Scientist: The target is a bacterial DUF1214 domain-containing protein: MPSLFGTGVFPATTRDADGKFLDGAHTYKLNLPANVPAALFWSVTAYDNLTASGLDNGQPFPSLNQRDKPAQNSDGSTDLYFGPESPGTGKNWIRTVPGKGFLVIVRLYGPKQAFFDQRWKQRDLIRP

The starting binder is a nanobody, numbered sequentially along its chain: QVQLQESGGGLVQAGGSLRLSCAASGSDFRILEMGWYRQAPGKQRELVAVISSGGTIYADSVKGRFTISRDNAKNTVYLQMDSLRPEDTAVYYCNALVFGISLGDYWGQGTQVTVSS

The predicted pose of the binder on its target:
Amino acid sequence: MPSLFGTGVFPATTRDADGKFLDGAHTYKLNLPANVPAALFWSVTAYDNLTASGLDNGQPFPSLNQRDKPAQNSDGSTDLYFGPESPGTGKNWIRTVPGKGFLVIVRLYGPKQAFFDQRWKQRDLIRP
Amino acid sequence: QVQLQESGGGLVQAGGSLRLSCAASGSDFRILEMGWYRQAPGKQRELVAVISSGGTIYADSVKGRFTISRDNAKNTVYLQMDSLRPEDTAVYYCNALVFGISLGDYWGQGTQVTVSS
């Protein structure tokens, strides 16, 4: 049953676009298309895939949310990078830990009809 | 297979404090996030606070007055509500994002908080 009480969640992403498990030693990119169907905000979080705990990665929060005003592309989409090293100044980054697999969860706060109708879809994580 | 049990609601005078609790029970589950939402009469449900291993998020209307915390050993989330105002009057709902056989949202039945002026 869709959540009518203010949240929506996409299935946990454990594999990249090639079907391989997400590996903390590699760099991945997630593109969130423009017009994410969240009336309040969205969040993206990386979890350790063995413990389901947030990655203990030396960053204060292993997540990024819309209220942090992440960098956006000119078409309104947002690129988020996952990897053990920074993708560069001004890019959105969630640090991963070499030797640890992880999973990614996209969550919508105040989900709109496009979420329930599956008209807006999360893209695969890719190796850039 | 996850059940959420809220407690700690009630009547309090403005300026007072309350502590809400929400305990998760069940088997073979991992809680990824827990949070509190509220719904005042005639209004839409709104976010109050969320806690995960990635940190905390608060609605602007409660920052500095409310504190969310978690006891992982008890699978319990708390909402400490200080400096309460009449506009905080609402039914408060616990939410948990749970990873088990599949990823799912679970909701409690709600607890009433009433702040008298």

Colleague: All structures and outcomes here are computed predictions, with nothing measured in a lab.

Scientist: What is the expected affinity change for Tyr58Ala + Asp105Gly in the binder?

Colleague: A decrease. Tyr58 only grazes target Arg67, but Asp105 in CDR3 hydrogen-bonds to target Thr7 and forms a salt bridge with target Arg107. The variant has no reliable pose. Losing that carboxylate is a plausible cause, though the edits aren't separated.

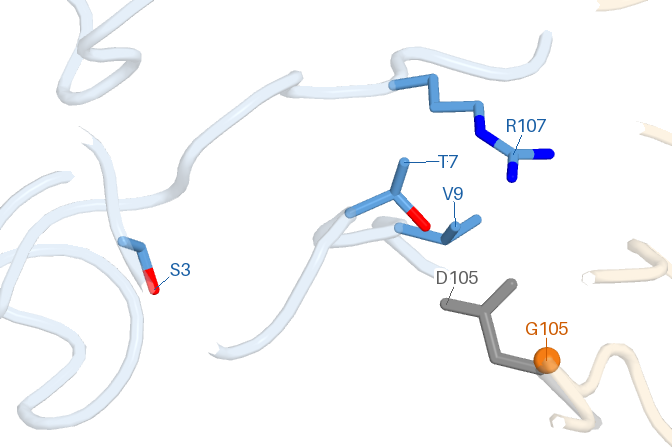
Asp105Gly near target Thr7 and Arg107, with the old side chain gray, the new residue orange and target residues blue. Dashes in these pictures mark polar contacts in a single prediction; the discussion ignores those that don't recur across predictions.

Scientist: Would Arg30Tyr + Leu32Asn be worth keeping?

Colleague: No, predicted binding declines sharply. In CDR1, Arg30 rests against target Thr51 and Ala52, and Leu32 against target Tyr47 and Ala52. The new contacts are uncertain, but polar asparagine may suit that largely nonpolar patch poorly.

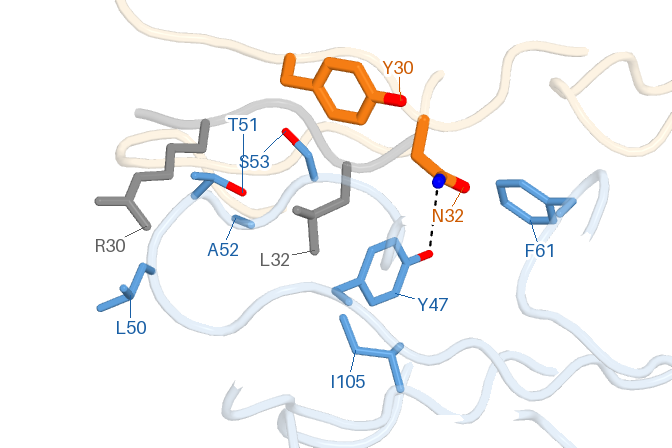
Arg30Tyr + Leu32Asn near target Tyr47, Thr51 and Ala52.

Scientist: Is Leu32Ile predicted to strengthen or weaken binding?

Colleague: Predicted to weaken it. Isoleucine is also hydrophobic but branches nearer the backbone, so perhaps its shape fits target Tyr47 and Ala52 less well. There is no dependable pose to confirm that.

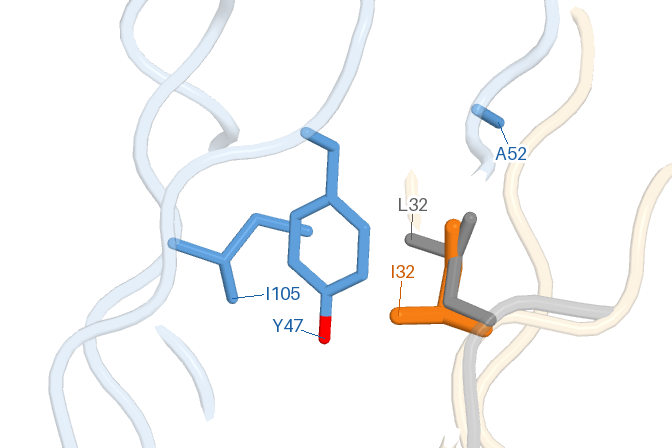
Leu32Ile beside target Tyr47, Ala52 and Ile105.

Scientist: What affinity change is expected from Leu32Val + Leu97Tyr?

Colleague: A large decrease. Leu97 in CDR3 lies against target Val9 and Arg107. Tyrosine may crowd them, while the shorter valine may fall short of target Tyr47, but the variant can't be placed with confidence.

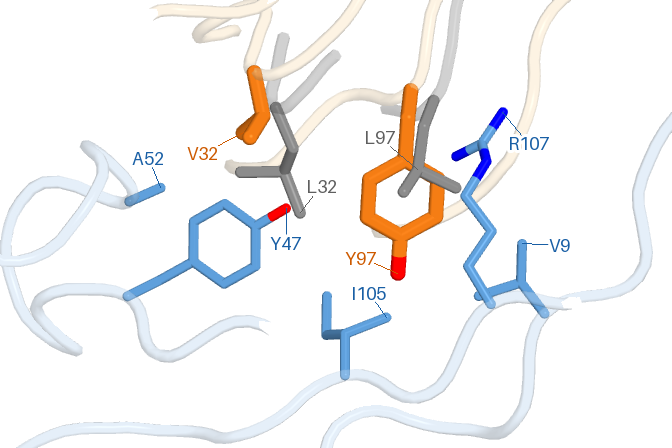
Leu32Val + Leu97Tyr with target Val9, Tyr47 and Arg107.

Scientist: Would Leu97Phe alone be worth adopting?

Colleague: No, predicted binding declines. The ring's position is unresolved, but this single edit suggests that the space by target Val9 and Arg107 prefers leucine's smaller, more flexible side chain.

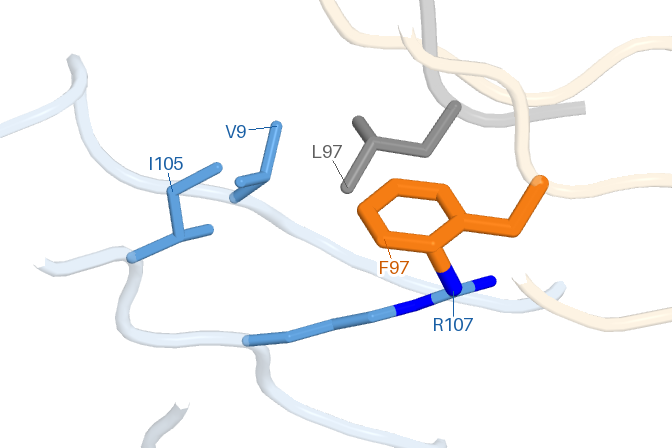
Leu97Phe beside target Val9, Ile105 and Arg107.

Scientist: Does Gly54His + Leu97Ala strengthen or weaken predicted binding?

Colleague: It weakens it greatly, leaving no trustworthy pose. Binder Gly54 in CDR2 skims target Phe61, Pro62 and Ser63. Histidine may be too bulky there, while alanine removes most of Leu97's packing surface. The starting design remains the incumbent.

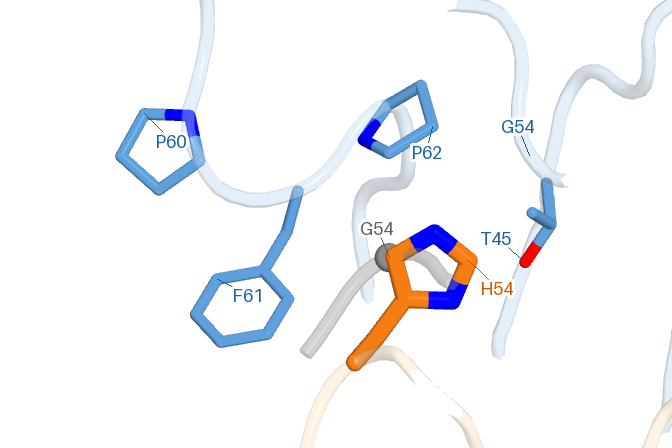
Gly54His near target Thr45, Phe61 and Pro62.

Scientist: What is the expected affinity change for Leu32Phe + Ser52Asn?

Colleague: An increase, making this the incumbent. Phe32 keeps leucine's contacts with target Tyr47 and Ala52, reaches target Leu103 and Ile105, and adds a backbone hydrogen bond to Tyr47. Ser52 has no steady contact, whereas Asn52 brushes target Thr45 and Tyr47. Fuller coverage of the hydrophobic patch could explain the gain, though either edit may contribute.

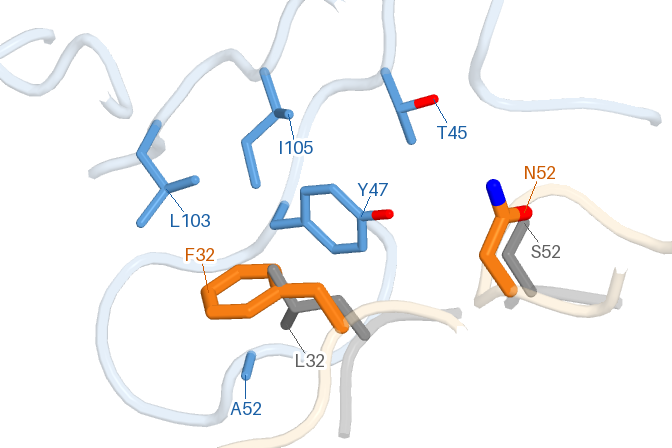
Leu32Phe + Ser52Asn with target Thr45, Tyr47, Leu103 and Ile105.

Scientist: Would adding Ser53Trp + Leu97Gln be worthwhile?

Colleague: No, predicted binding falls steeply, and the pose is uncertain. Binder Ser53 lightly touches target residues including Thr45, Tyr47 and Pro62, so tryptophan may lack room. Glutamine also puts a polar amide where leucine meets target Val9.

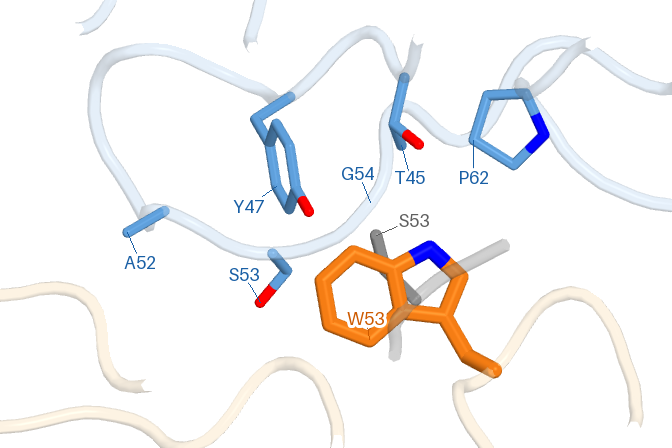
Ser53Trp near target Thr45, Tyr47 and Pro62.

Scientist: Is Glu33Lys + Ile57Glu predicted to strengthen or weaken binding?

Colleague: To weaken it greatly. Glu33 in CDR1 forms a salt bridge with target Arg107 and a hydrogen bond to target Tyr109, while Ile57 in CDR2 leans on target Phe41. No firm pose emerges, but lysine probably repels the arginine, and glutamate brings charge to a nonpolar contact.

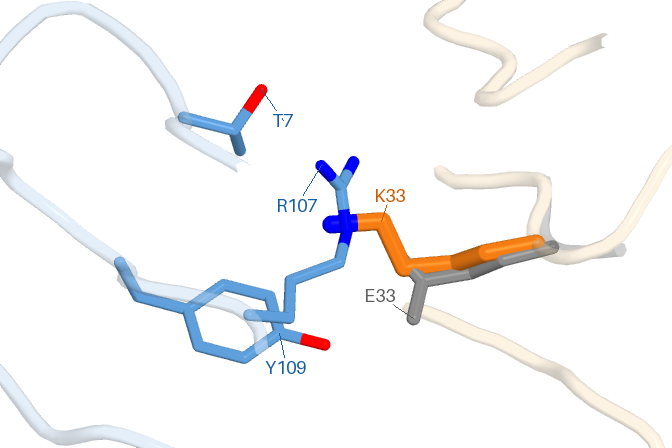
Glu33Lys laid onto the earlier design's pose, near target Arg107 and Tyr109.

Scientist: How is affinity expected to change with Leu103Ala + Asp105Asn?

Colleague: It drops a long way. Binder Leu103 in CDR3 covers target Val9, Ala12 and Ile105, which alanine probably can't reach. Asparagine can still hydrogen-bond but lacks the charge for Asp105's salt bridge to target Arg107. The variant's own contacts are unresolved.

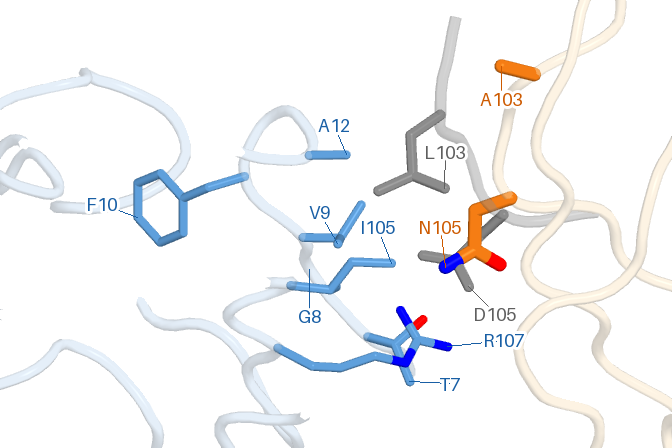
Leu103Ala + Asp105Asn laid onto the earlier design's pose, near target Val9, Ala12, Ile105 and Arg107.

Scientist: If Ser53Ala were adopted, would it be worth keeping?

Colleague: Yes, predicted binding improves, and it joins the incumbent. Serine's glancing contacts give way to alanine packing against target Tyr47. A small nonpolar group seems to suit that ring better than a hydroxyl does.

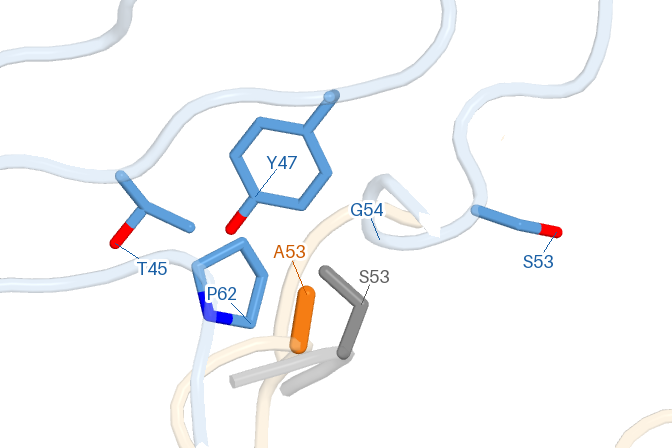
Ser53Ala beside target Thr45, Tyr47 and Pro62.

Scientist: Does Ile57Lys + Tyr58Glu strengthen or weaken modelled binding?

Colleague: It weakens it severely. Glutamate might in principle pair with target Arg67, but no convincing pose supports that. Both trials placing a charge at binder position 57 fare badly, suggesting that target Phe41 prefers a hydrophobic partner, although each includes another edit.

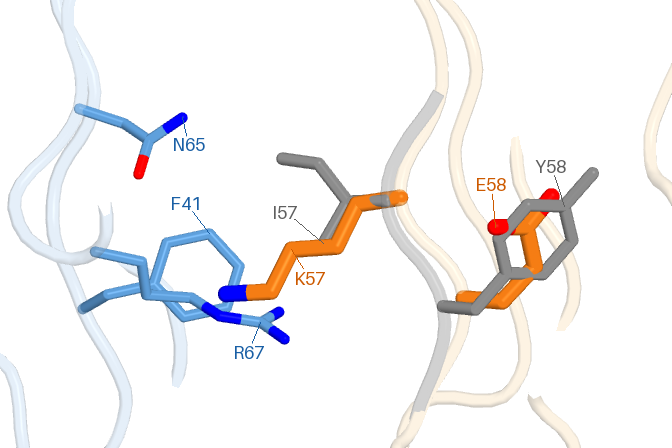
Ile57Lys + Tyr58Glu laid onto the earlier design's pose, near target Phe41 and Arg67.

Scientist: What is the expected affinity change for Ala53Lys + Leu103Phe?

Colleague: A large decrease. Lysine puts a long, charged chain where alanine meets target Tyr47, and phenylalanine may fit target Val9, Ala12 and Ile105 less well than leucine. The pose is unreliable, and either edit could be responsible.

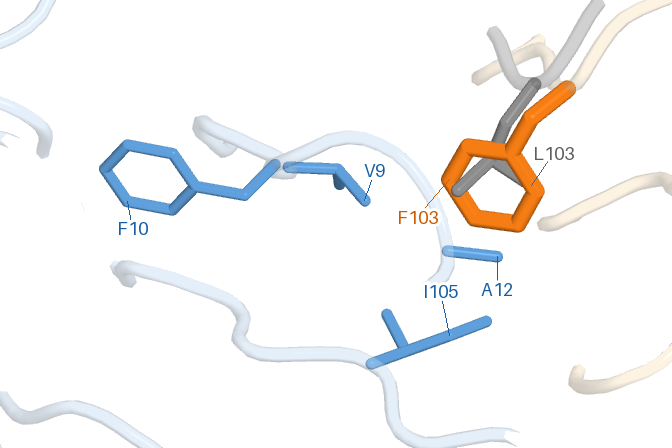
Leu103Phe near target Val9, Ala12 and Ile105.

Scientist: Would Gly54Ala + Gly55Tyr be worth keeping?

Colleague: Yes, predicted binding improves, and this becomes the incumbent. Gly55 only grazes target Phe61, whereas Tyr55 hydrogen-bonds to target Ser43 and Tyr109 and lies against both, as well as target Ser63. Binder position 54 stays in light contact. Elsewhere, Phe32 loses its backbone hydrogen bond, Glu33 its packing against target Arg107, and binder Leu47 its contact with target Phe41. The tyrosine's contacts plausibly outweigh those losses, but its effect isn't isolated.

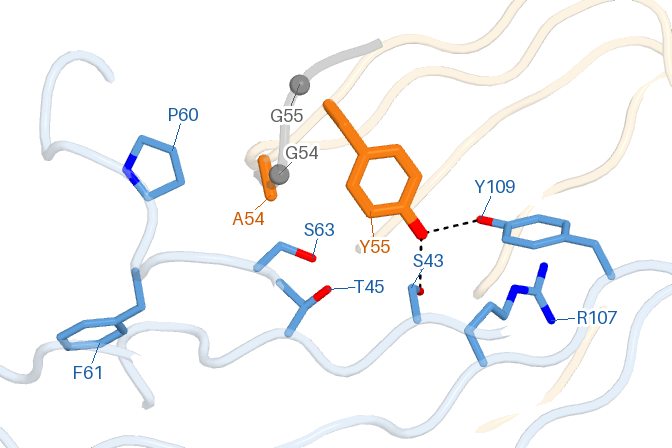
Gly54Ala + Gly55Tyr with target Ser43, Phe61, Ser63 and Tyr109.

Scientist: Is Phe32Tyr + Ala54Gly predicted to strengthen or weaken binding?

Colleague: To weaken it greatly, so the incumbent stays. Tyr32 retains target Tyr47 and Ile105 and picks up target Ala52, but loses target Leu103. Binder Gly54 gives up light contacts with target Thr45 and Ser63, and framework Gln44 loses target Phe5. The added hydroxyl may suit the hydrophobic patch poorly, or glycine may loosen CDR2, but these modest contact changes don't fully explain so large a drop.

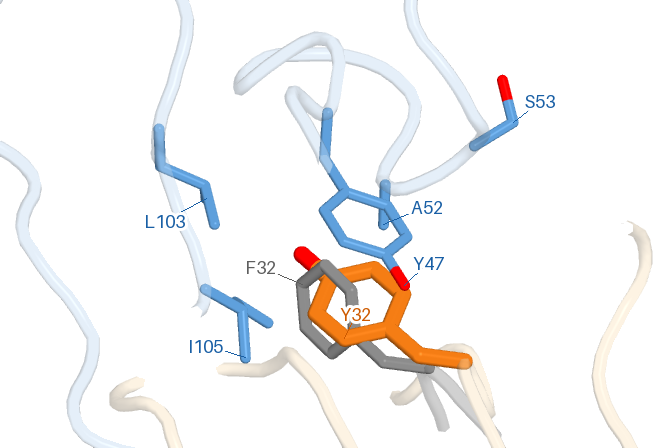
Phe32Tyr beside target Tyr47, Ala52, Leu103 and Ile105.

Scientist: Which design is best overall?

Colleague: The one carrying Leu32Phe + Ser52Asn + Ser53Ala + Gly54Ala + Gly55Tyr. Its predicted binding is far better than the starting design's, with moderate confidence in the modelled interface.

Its sequence is: QVQLQESGGGLVQAGGSLRLSCAASGSDFRIFEMGWYRQAPGKQRELVAVINAAYTIYADSVKGRFTISRDNAKNTVYLQMDSLRPEDTAVYYCNALVFGISLGDYWGQGTQVTVSS

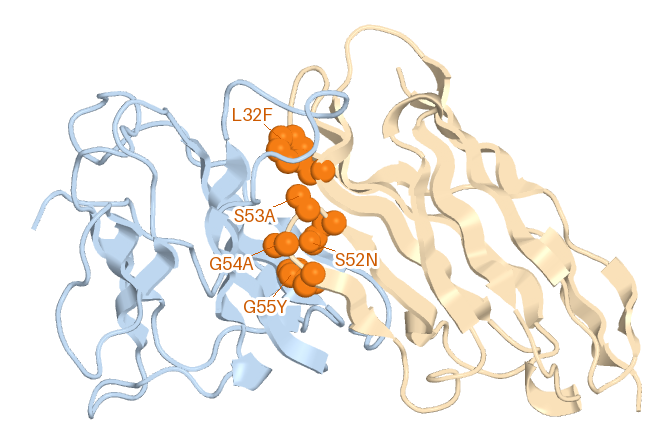
The final complex, with the target pale blue, the binder pale orange and side chains that differ from the start as orange spheres.

Scientist: What does this target want from a binder?

Colleague: The predictions favor well-fitted hydrophobic side chains: Phe32 against target Tyr47, Leu103 and Ile105, a small Ala53 beside target Tyr47, Ile57 on target Phe41, and leucines at binder positions 97 and 103 over target Val9 and Ile105. They also favor acidic Glu33 and Asp105 paired with target Arg107, and Tyr55 hydrogen-bonding to target Ser43 and Tyr109.

Single edits argue against isoleucine at binder position 32 and phenylalanine at 97. Paired edits suggest, less directly, avoiding polar side chains at 32 and 97, bulk at 53, charge at 57, resizing either CDR3 leucine, and removing the negative charges that face target Arg107.